User: How does a nanobody grip a surface where exposed hydrophobic side chains lie between a basic patch and an acidic spot on a helix? The target is UPF0250 protein Q7C_1169.

Target sequence: MTTPEQPDTLLEFPCQYPVKVMGESHADFSDLVVKIIRRHADDVSDNAVRTRQSSGGKYSSVTVTITATSKAQLDAIYQDLTAEPRVKYAL

Starting nanobody: QWQLVESGGGLVQAGGSLRLSCTASGFSISSYVMGWYRQTAGNEREWVAFINILGYLNYADSVKGRFTISRDNAKNTVYLQMNSLKPEDTAVYYCAADDLYRDEESWGQGTPVTVSS

Predicted structure:
């Protein structure tokens, strides 16, 4: 049986947490990331979303700042993000 | 002032192993996304591995199963254990700290790794 490593976090909840996600550049990538995050965070506004491209334009990062209420909420968000084939990684 | 200092690079034959270390000063690594990148001449830096604030480990497909990232918060040090090395792993390896709150990255000076066939 393989147990995931328990994270050692200094976060105190609730807090503002920037979820940063990397994937290949595509017009709807930020919408995809926001959709996934909204499964677990109800208060994501358009103002909370930032997108940057890599220097070559091949990849985009999307940062969605949320009010995180627990480690379990963040774990659920990261699980869904990493399960998405279009997400290269989530920071 | 805060710094990242890499060590452990060198020349190794294919199939060999190296362990890279990255020691931080001036800040606590537990508050940042800590990672390793590598760069060959004429190319952009390529992501290798990171451990995020929540403790999740991530690896590039090219190193999965061969490389292991870990950290020791008491020593403020991040490690990259590199096994089954290939000539394609030849690069300068950089330790990085990503401050997601400020959207800022800090980098070490790099440690060169050469894998000979």
């Amino acid at each position: 049986m393989t147990t995931p490593e328990q994270p050692d976090t200094l976060l105190e909840f609730p807090c503002q947490y920037p979820v940063k996600v990397m994937g290949e550049s595509h017009a709807d990538f930020s919408d995809l990331v926001v959709k996934i995050i909204r499964r677990h965070a109800d208060d994501v506004s358009d103002n909370a979303v930032r997108t940057r491209q890599s220097s070559g334009g091949k990849y985009s990062s999307v940062t969605v700042t949320i009010t995180a209420t627990s480690k379990a909420q963040l774990d659920a968000i990261y699980q869904d993000l990493t399960a998405e084939p279009r997400v290269k990684y989530a920071l | 002032q805060w710094q990242l200092v890499e060590s452990g690079g060198g020349l190794v034959q294919a199939g060999g192993s190296l362990r890279l270390s990255c020691t931080a000063s001036g800040f606590s690594i537990s508050s940042y996304v800590m990672g390793w990148y590598r760069q060959t001449a004429g190319n952009e830096r390529e992501w290798v591995a990171f451990i995020n604030i929540l403790g999740y480990l991530n690896y590039a497909d090219s190193v999965k199963g061969r490389f292991t990232i870990s950290r020791d918060n008491a020593k403020n040090t991040v490690y990259l254990q590199m096994n089954s090395l290939k000539p394609e792993d030849t690069a300068v390896y950089y330790c990085a700290a990503d401050d997601l709150y400020r959207d800022e990255e800090s980098w070490g000076q790099g440690t060169p790794v050469t894998v000979s066939s």

Expert: It has to cover the nonpolar area while giving nearby charges a partner. At the start, binder V33, W47, F50 and N52 gather around the target's last strand, Y89 to L91. Binder L54 and Y56 meet the helix carrying L74, D75 and Y78. In CDR3, L100 and Y101 cover target P18, while D98 and D103 face the basic patch at target K20 and R52.

All structures and outcomes here are predictions, with no experiment behind them. Numbering is sequential along each chain, with no antibody scheme. Each step edits the baseline, the best design so far.

User: What do S30->N and V33->Y do in CDR1?

Expert: The pair is expected to reduce affinity. Position 30 only grazes target L10 either way. Y33 keeps valine's contact with target L91 and adds a hydrogen bond to Y17, so the contacts do not explain the loss.

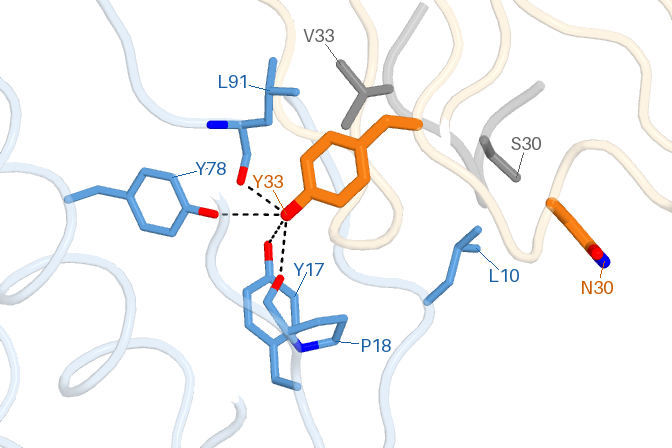
S30->N and V33->Y near target L10, Y17 and L91, with old side chains gray, new ones orange and target residues blue. Throughout, dashed lines are the polar contacts of just the one model drawn; the description keeps to bonds found in a majority of the models.

User: How about L100->F with D103->E in CDR3?

Expert: This step is expected to reduce affinity. L100 touches target P18, K20 and L91, whereas phenylalanine keeps only P18. The longer acid at 103 pairs with target R50 in place of K20 and R52. Either the thinner packing or the rearranged salt bridges could be responsible.

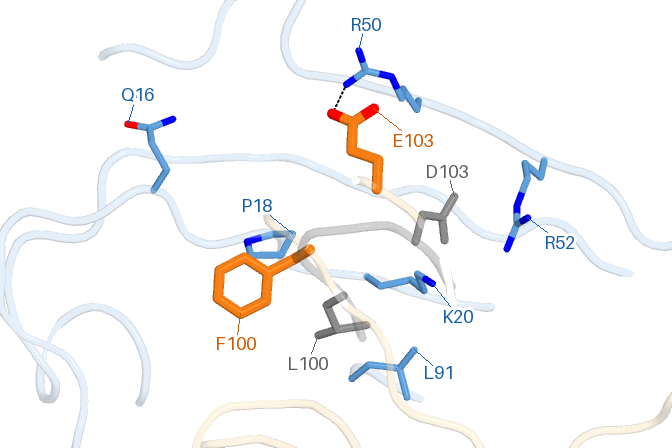
L100->F and D103->E beside target P18, K20, R50 and R52.

User: What about S31->R, Y56->P and L57->G?

Expert: Together they are expected to reduce affinity. Proline gives up Y56's hydrogen bond to target D75 and its packing against Y78, a plausible cost. Glycine loses a faint contact with target E5, and position 31 has no lasting partner before or after.

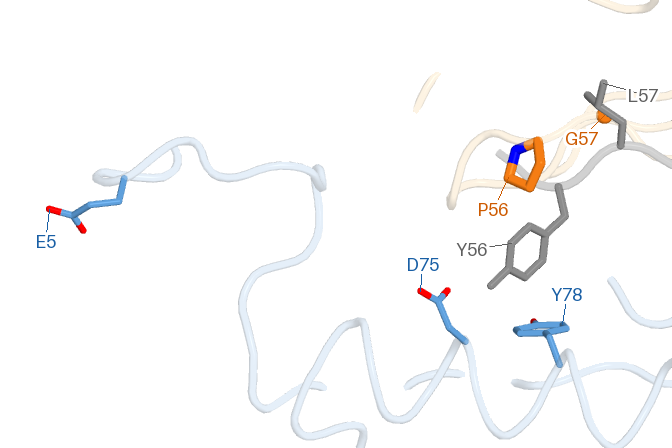
Y56->P and L57->G with target E5, D75 and Y78.

User: And I53->Y, L54->W and D103->Y?

Expert: These aromatics are expected to reduce affinity. Y53 loses isoleucine's light touch on target T9 and Y17. Position 54 leaves target L74 and Y78 for L11 and Y17, and binder Y56 loses its bond to D75. Y103 lies against target R50 and T63 and makes a backbone hydrogen bond with R52, but a neutral ring cannot replace salt bridges.

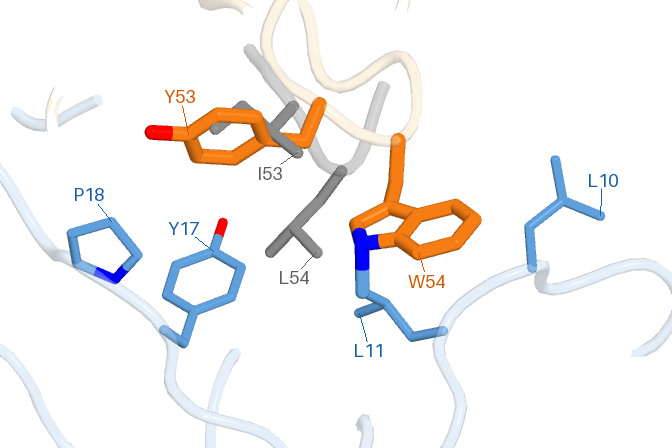
I53->Y and L54->W near target L11 and Y17, with the old binder laid onto the new pose.

User: What happens with F50->M, L54->D and G55->D?

Expert: They are expected to reduce affinity sharply, and no reliable binding arrangement emerges. In the baseline, F50 covers target Y89 to L91, L54 rests on L74 and Y78, and G55 skims E5. Burying a carboxylate where leucine sits is probably costly, though this step does not isolate it.

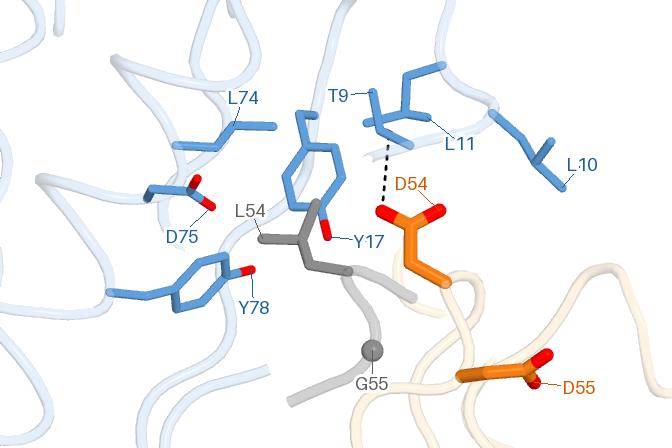
L54->D and G55->D with target Y17, L74, D75 and Y78.

User: What does N58->I do alone?

Expert: It is expected to enhance affinity, and it joins the baseline. Asparagine at this CDR2 position hardly reaches target A90, while isoleucine sits against Y89. Nonpolar contact with that ring apparently outweighs the loss of binder D103's salt bridge to K20.

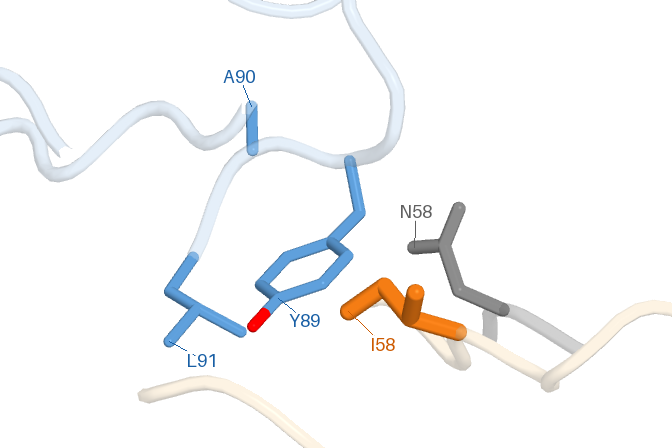
N58->I beside target Y89, A90 and L91.

User: And N52->P, in the same loop?

Expert: Proline is expected to reduce affinity. Both residues touch target L91, but the binder shifts, losing hydrogen bonds from Y56 to target D75 and from Y101 to the backbone of target Q16. Proline's restricted backbone may change how CDR2 seats.

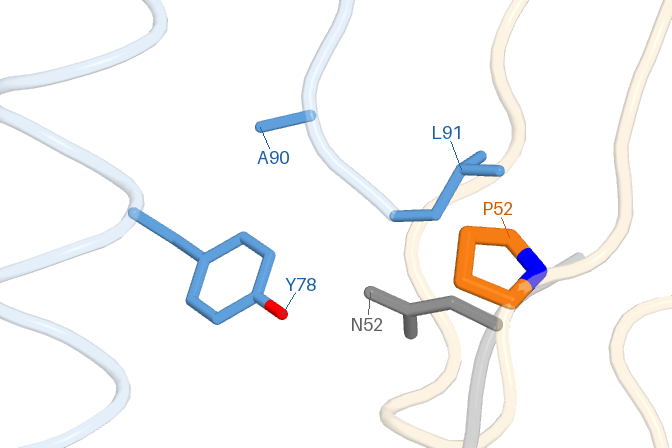
N52->P near target Y78, A90 and L91.

User: How do N52->M, Y56->H and L100->V fare?

Expert: The combination is expected to reduce affinity. M52 reaches target Y78 as well as L91, but H56 loses Y78 while keeping the D75 bond, and the shorter V100 keeps P18 without K20. Binder Y101 also loses its bond to Q16. New contacts from binder I53 to Y17 and D103 to R52 seem not to compensate.

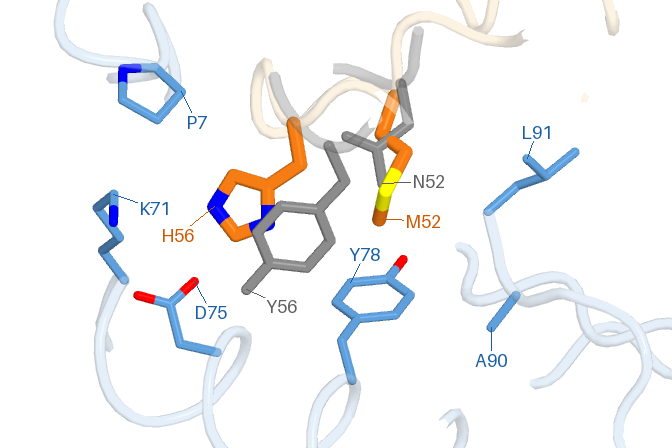
N52->M and Y56->H among target D75, Y78 and L91.

User: What about D98->E with Y101->H?

Expert: This pair is expected to enhance affinity, so both edits carry forward. E98 keeps the salt bridge to target K20. H101 lies against target Q16 and P18, where tyrosine touches P18 and bonds to the Q16 backbone. Elsewhere, binder I53 gains packing on L11, and L100 a backbone hydrogen bond with R50. The longer acid and smaller ring may let the loops settle better, but neither can be credited alone.

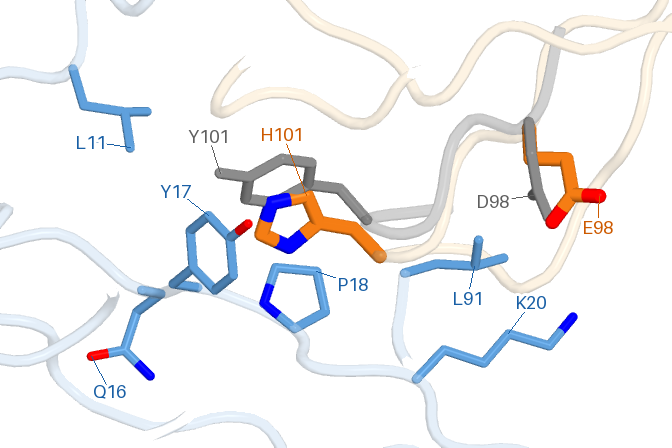
D98->E and Y101->H with target Q16, P18 and K20.

User: What follows from V33->Y, I51->V and Y56->P?

Expert: They are expected to reduce affinity greatly, leaving no dependable model of the complex. Baseline V33 touches target L91, Y56 engages D75 and Y78, and I51 has no regular partner. Both Y33 and P56 appear in earlier unfavorable steps, but never alone, so the cause stays uncertain.

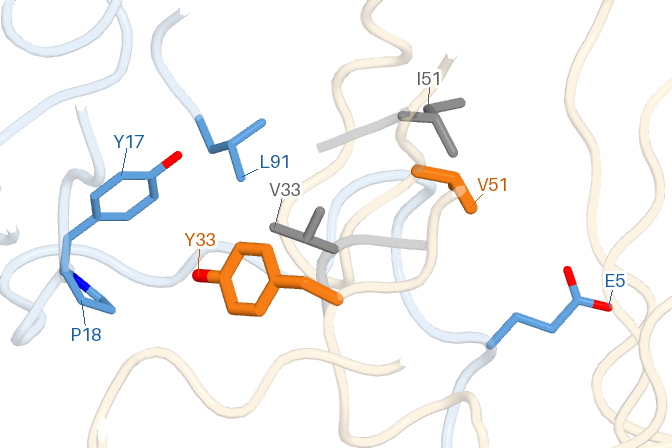
V33->Y and I51->V with target Y17, P18 and L91.

User: And L57->H by itself?

Expert: It is expected to reduce affinity. Neither side chain stays in touch with the target, and binder I53 even gains contact with Y17. The contacts leave this result unexplained.

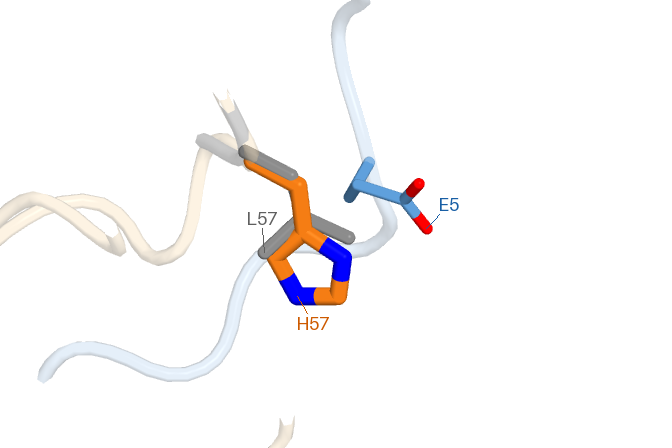
L57->H shown with target E5.

User: How about I53->Q and Y56->T?

Expert: These two are expected to reduce affinity. Position 53 trades target L11 for Y17 and a backbone hydrogen bond with T9. Threonine loses both of tyrosine's partners, target D75 and Y78, so its short reach is the likelier problem.

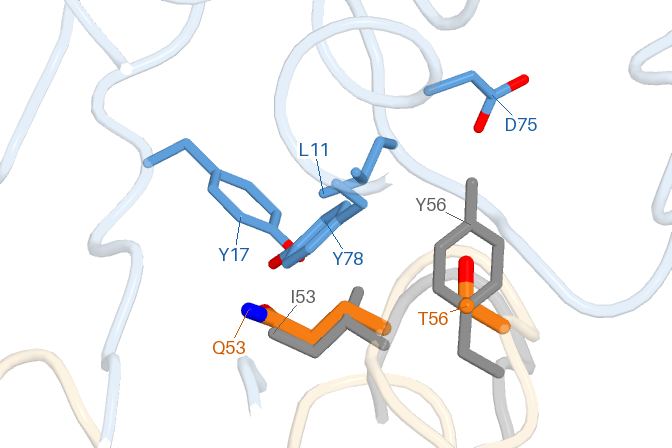
I53->Q and Y56->T near target L11, Y17, D75 and Y78.

User: What does I53->W do?

Expert: Tryptophan is expected to reduce affinity by a wide margin. Yet it keeps target L11 and adds Y17 and P18, while binder E105 gains a salt bridge to R52. Those contacts do not account for the drop. The large, rigid ring may simply fit poorly despite touching more of the target.

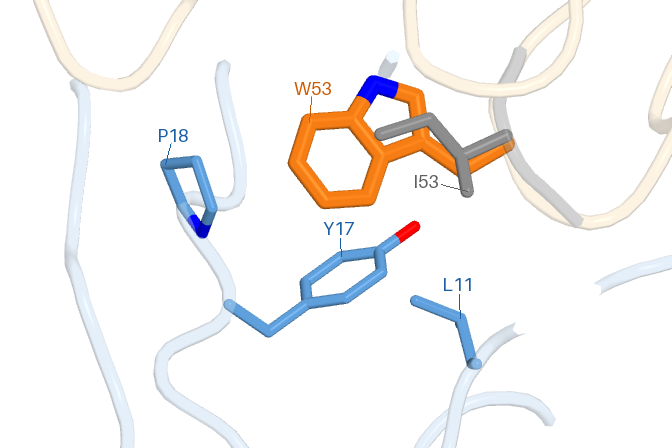
I53->W against target L11, Y17 and P18.

User: And I29->V, I53->M and E105->I?

Expert: This step is expected to enhance affinity and becomes the baseline. M53 exchanges target L11 for Y17 and makes a backbone hydrogen bond with T9. Binder positions 29 and 105 have no persistent target contact before or after. A flexible, nonpolar chain may suit position 53, although the other edits could contribute indirectly.

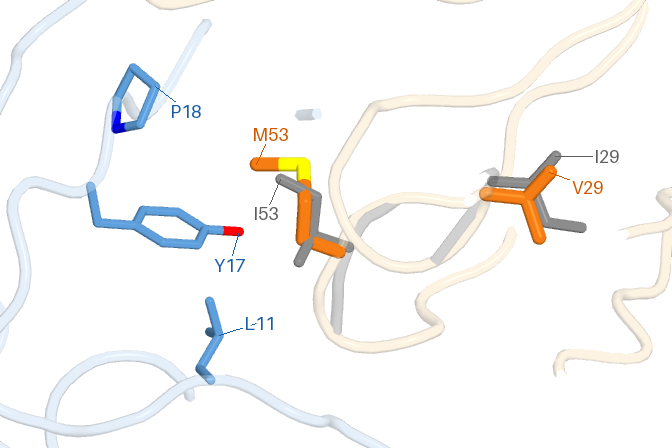
I53->M and I29->V with target L11, Y17 and P18.

User: What about Y56->R with H101->Y?

Expert: They are expected to leave affinity about the same, so the baseline stands. R56 still lies along target Y78 and bonds to the A90 backbone instead of D75. Y101 keeps target P18 but loses the Q16 packing and backbone bond that H101 makes in this baseline. The D75 bond thus seems replaceable, at least in this combination.

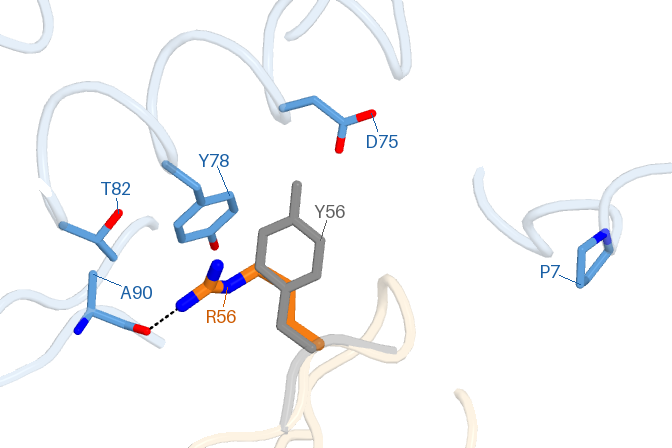
Y56->R among target D75, Y78 and A90.

User: How does N52->P behave on this baseline?

Expert: Here it is expected to reduce affinity severely. Contact with target L91 survives, but the binder moves again, and M53 loses its backbone bond with target T9. Two isolated tests now suggest that position 52 helps place its neighbors.

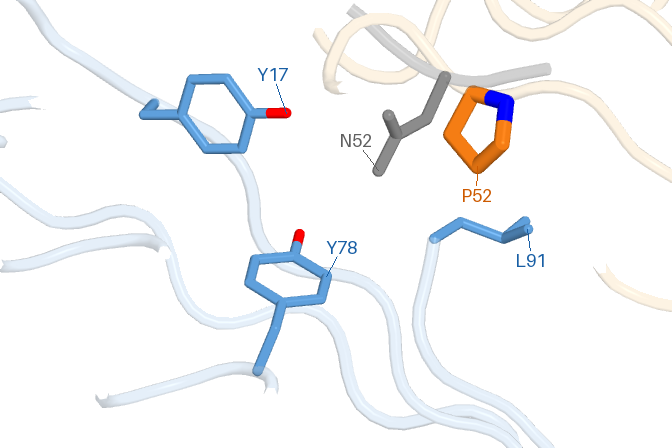
N52->P near target Y17, Y78 and L91.

User: And M53->I, Y56->R and I58->N?

Expert: The trio is expected to reduce affinity. I53 returns to target L11, giving up T9 and Y17. R56 keeps target Y78 with no replacement for the D75 bond. N58 only brushes target Y89 and A90, where isoleucine covers Y89 and L91. Binder F50 and L100 gain A90 and L91 respectively, apparently too little to offset these losses.

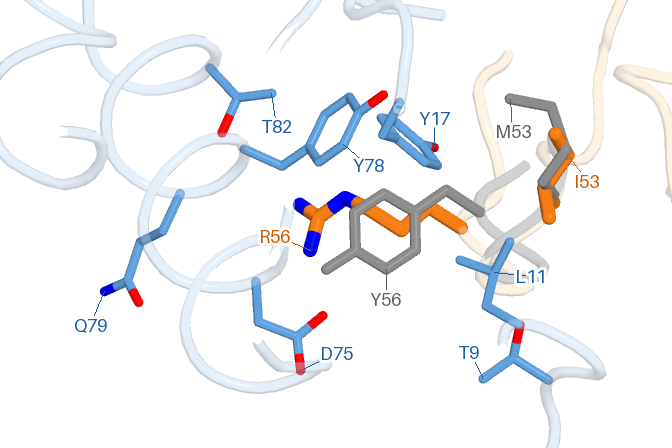
M53->I and Y56->R with target T9, L11, Y17, D75 and Y78.

User: Which design comes out best?

Expert: It is the baseline carrying I29->V, I53->M, N58->I, D98->E, Y101->H and E105->I. Together these are expected to enhance affinity greatly over the start, and the interface is modelled with confidence.

Final sequence: QWQLVESGGGLVQAGGSLRLSCTASGFSVSSYVMGWYRQTAGNEREWVAFINMLGYLIYADSVKGRFTISRDNAKNTVYLQMNSLKPEDTAVYYCAAEDLHRDEISWGQGTPVTVSS

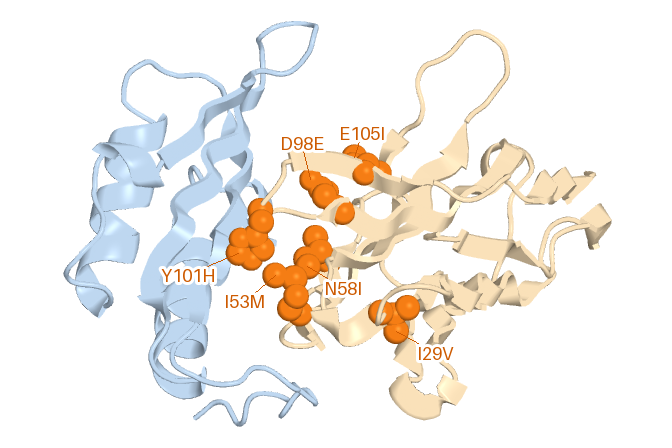
The final complex, with the target pale blue, the binder pale orange and side chains that differ from the start as orange spheres.

User: What does this target want from a binder?

Expert: The predictions favor nonpolar cover over target Y89 and L91, supplied by binder V33, W47, F50 and I58, with I58 the only gain shown by a single edit. In CDR2 they also favor N52, flexible M53 against target Y17, and hydrophobic L54 against Y17, L74 and Y78. Position 56 seems to need both packing on target Y78 and a hydrogen bond, which tyrosine provides.

In CDR3, the favored design has acids at 98 and 103 facing target K20 and R52, leucine at 100 over P18 and K20, and histidine at 101 beside Q16. Those preferences rest on combined edits and are less certain.

The predictions argue most directly against proline at 52, tryptophan at 53 and histidine at 57. More tentatively, they discourage tyrosine at 33, an acid or a bulky ring at 54, and side chains at 56 that lose touch with target Y78.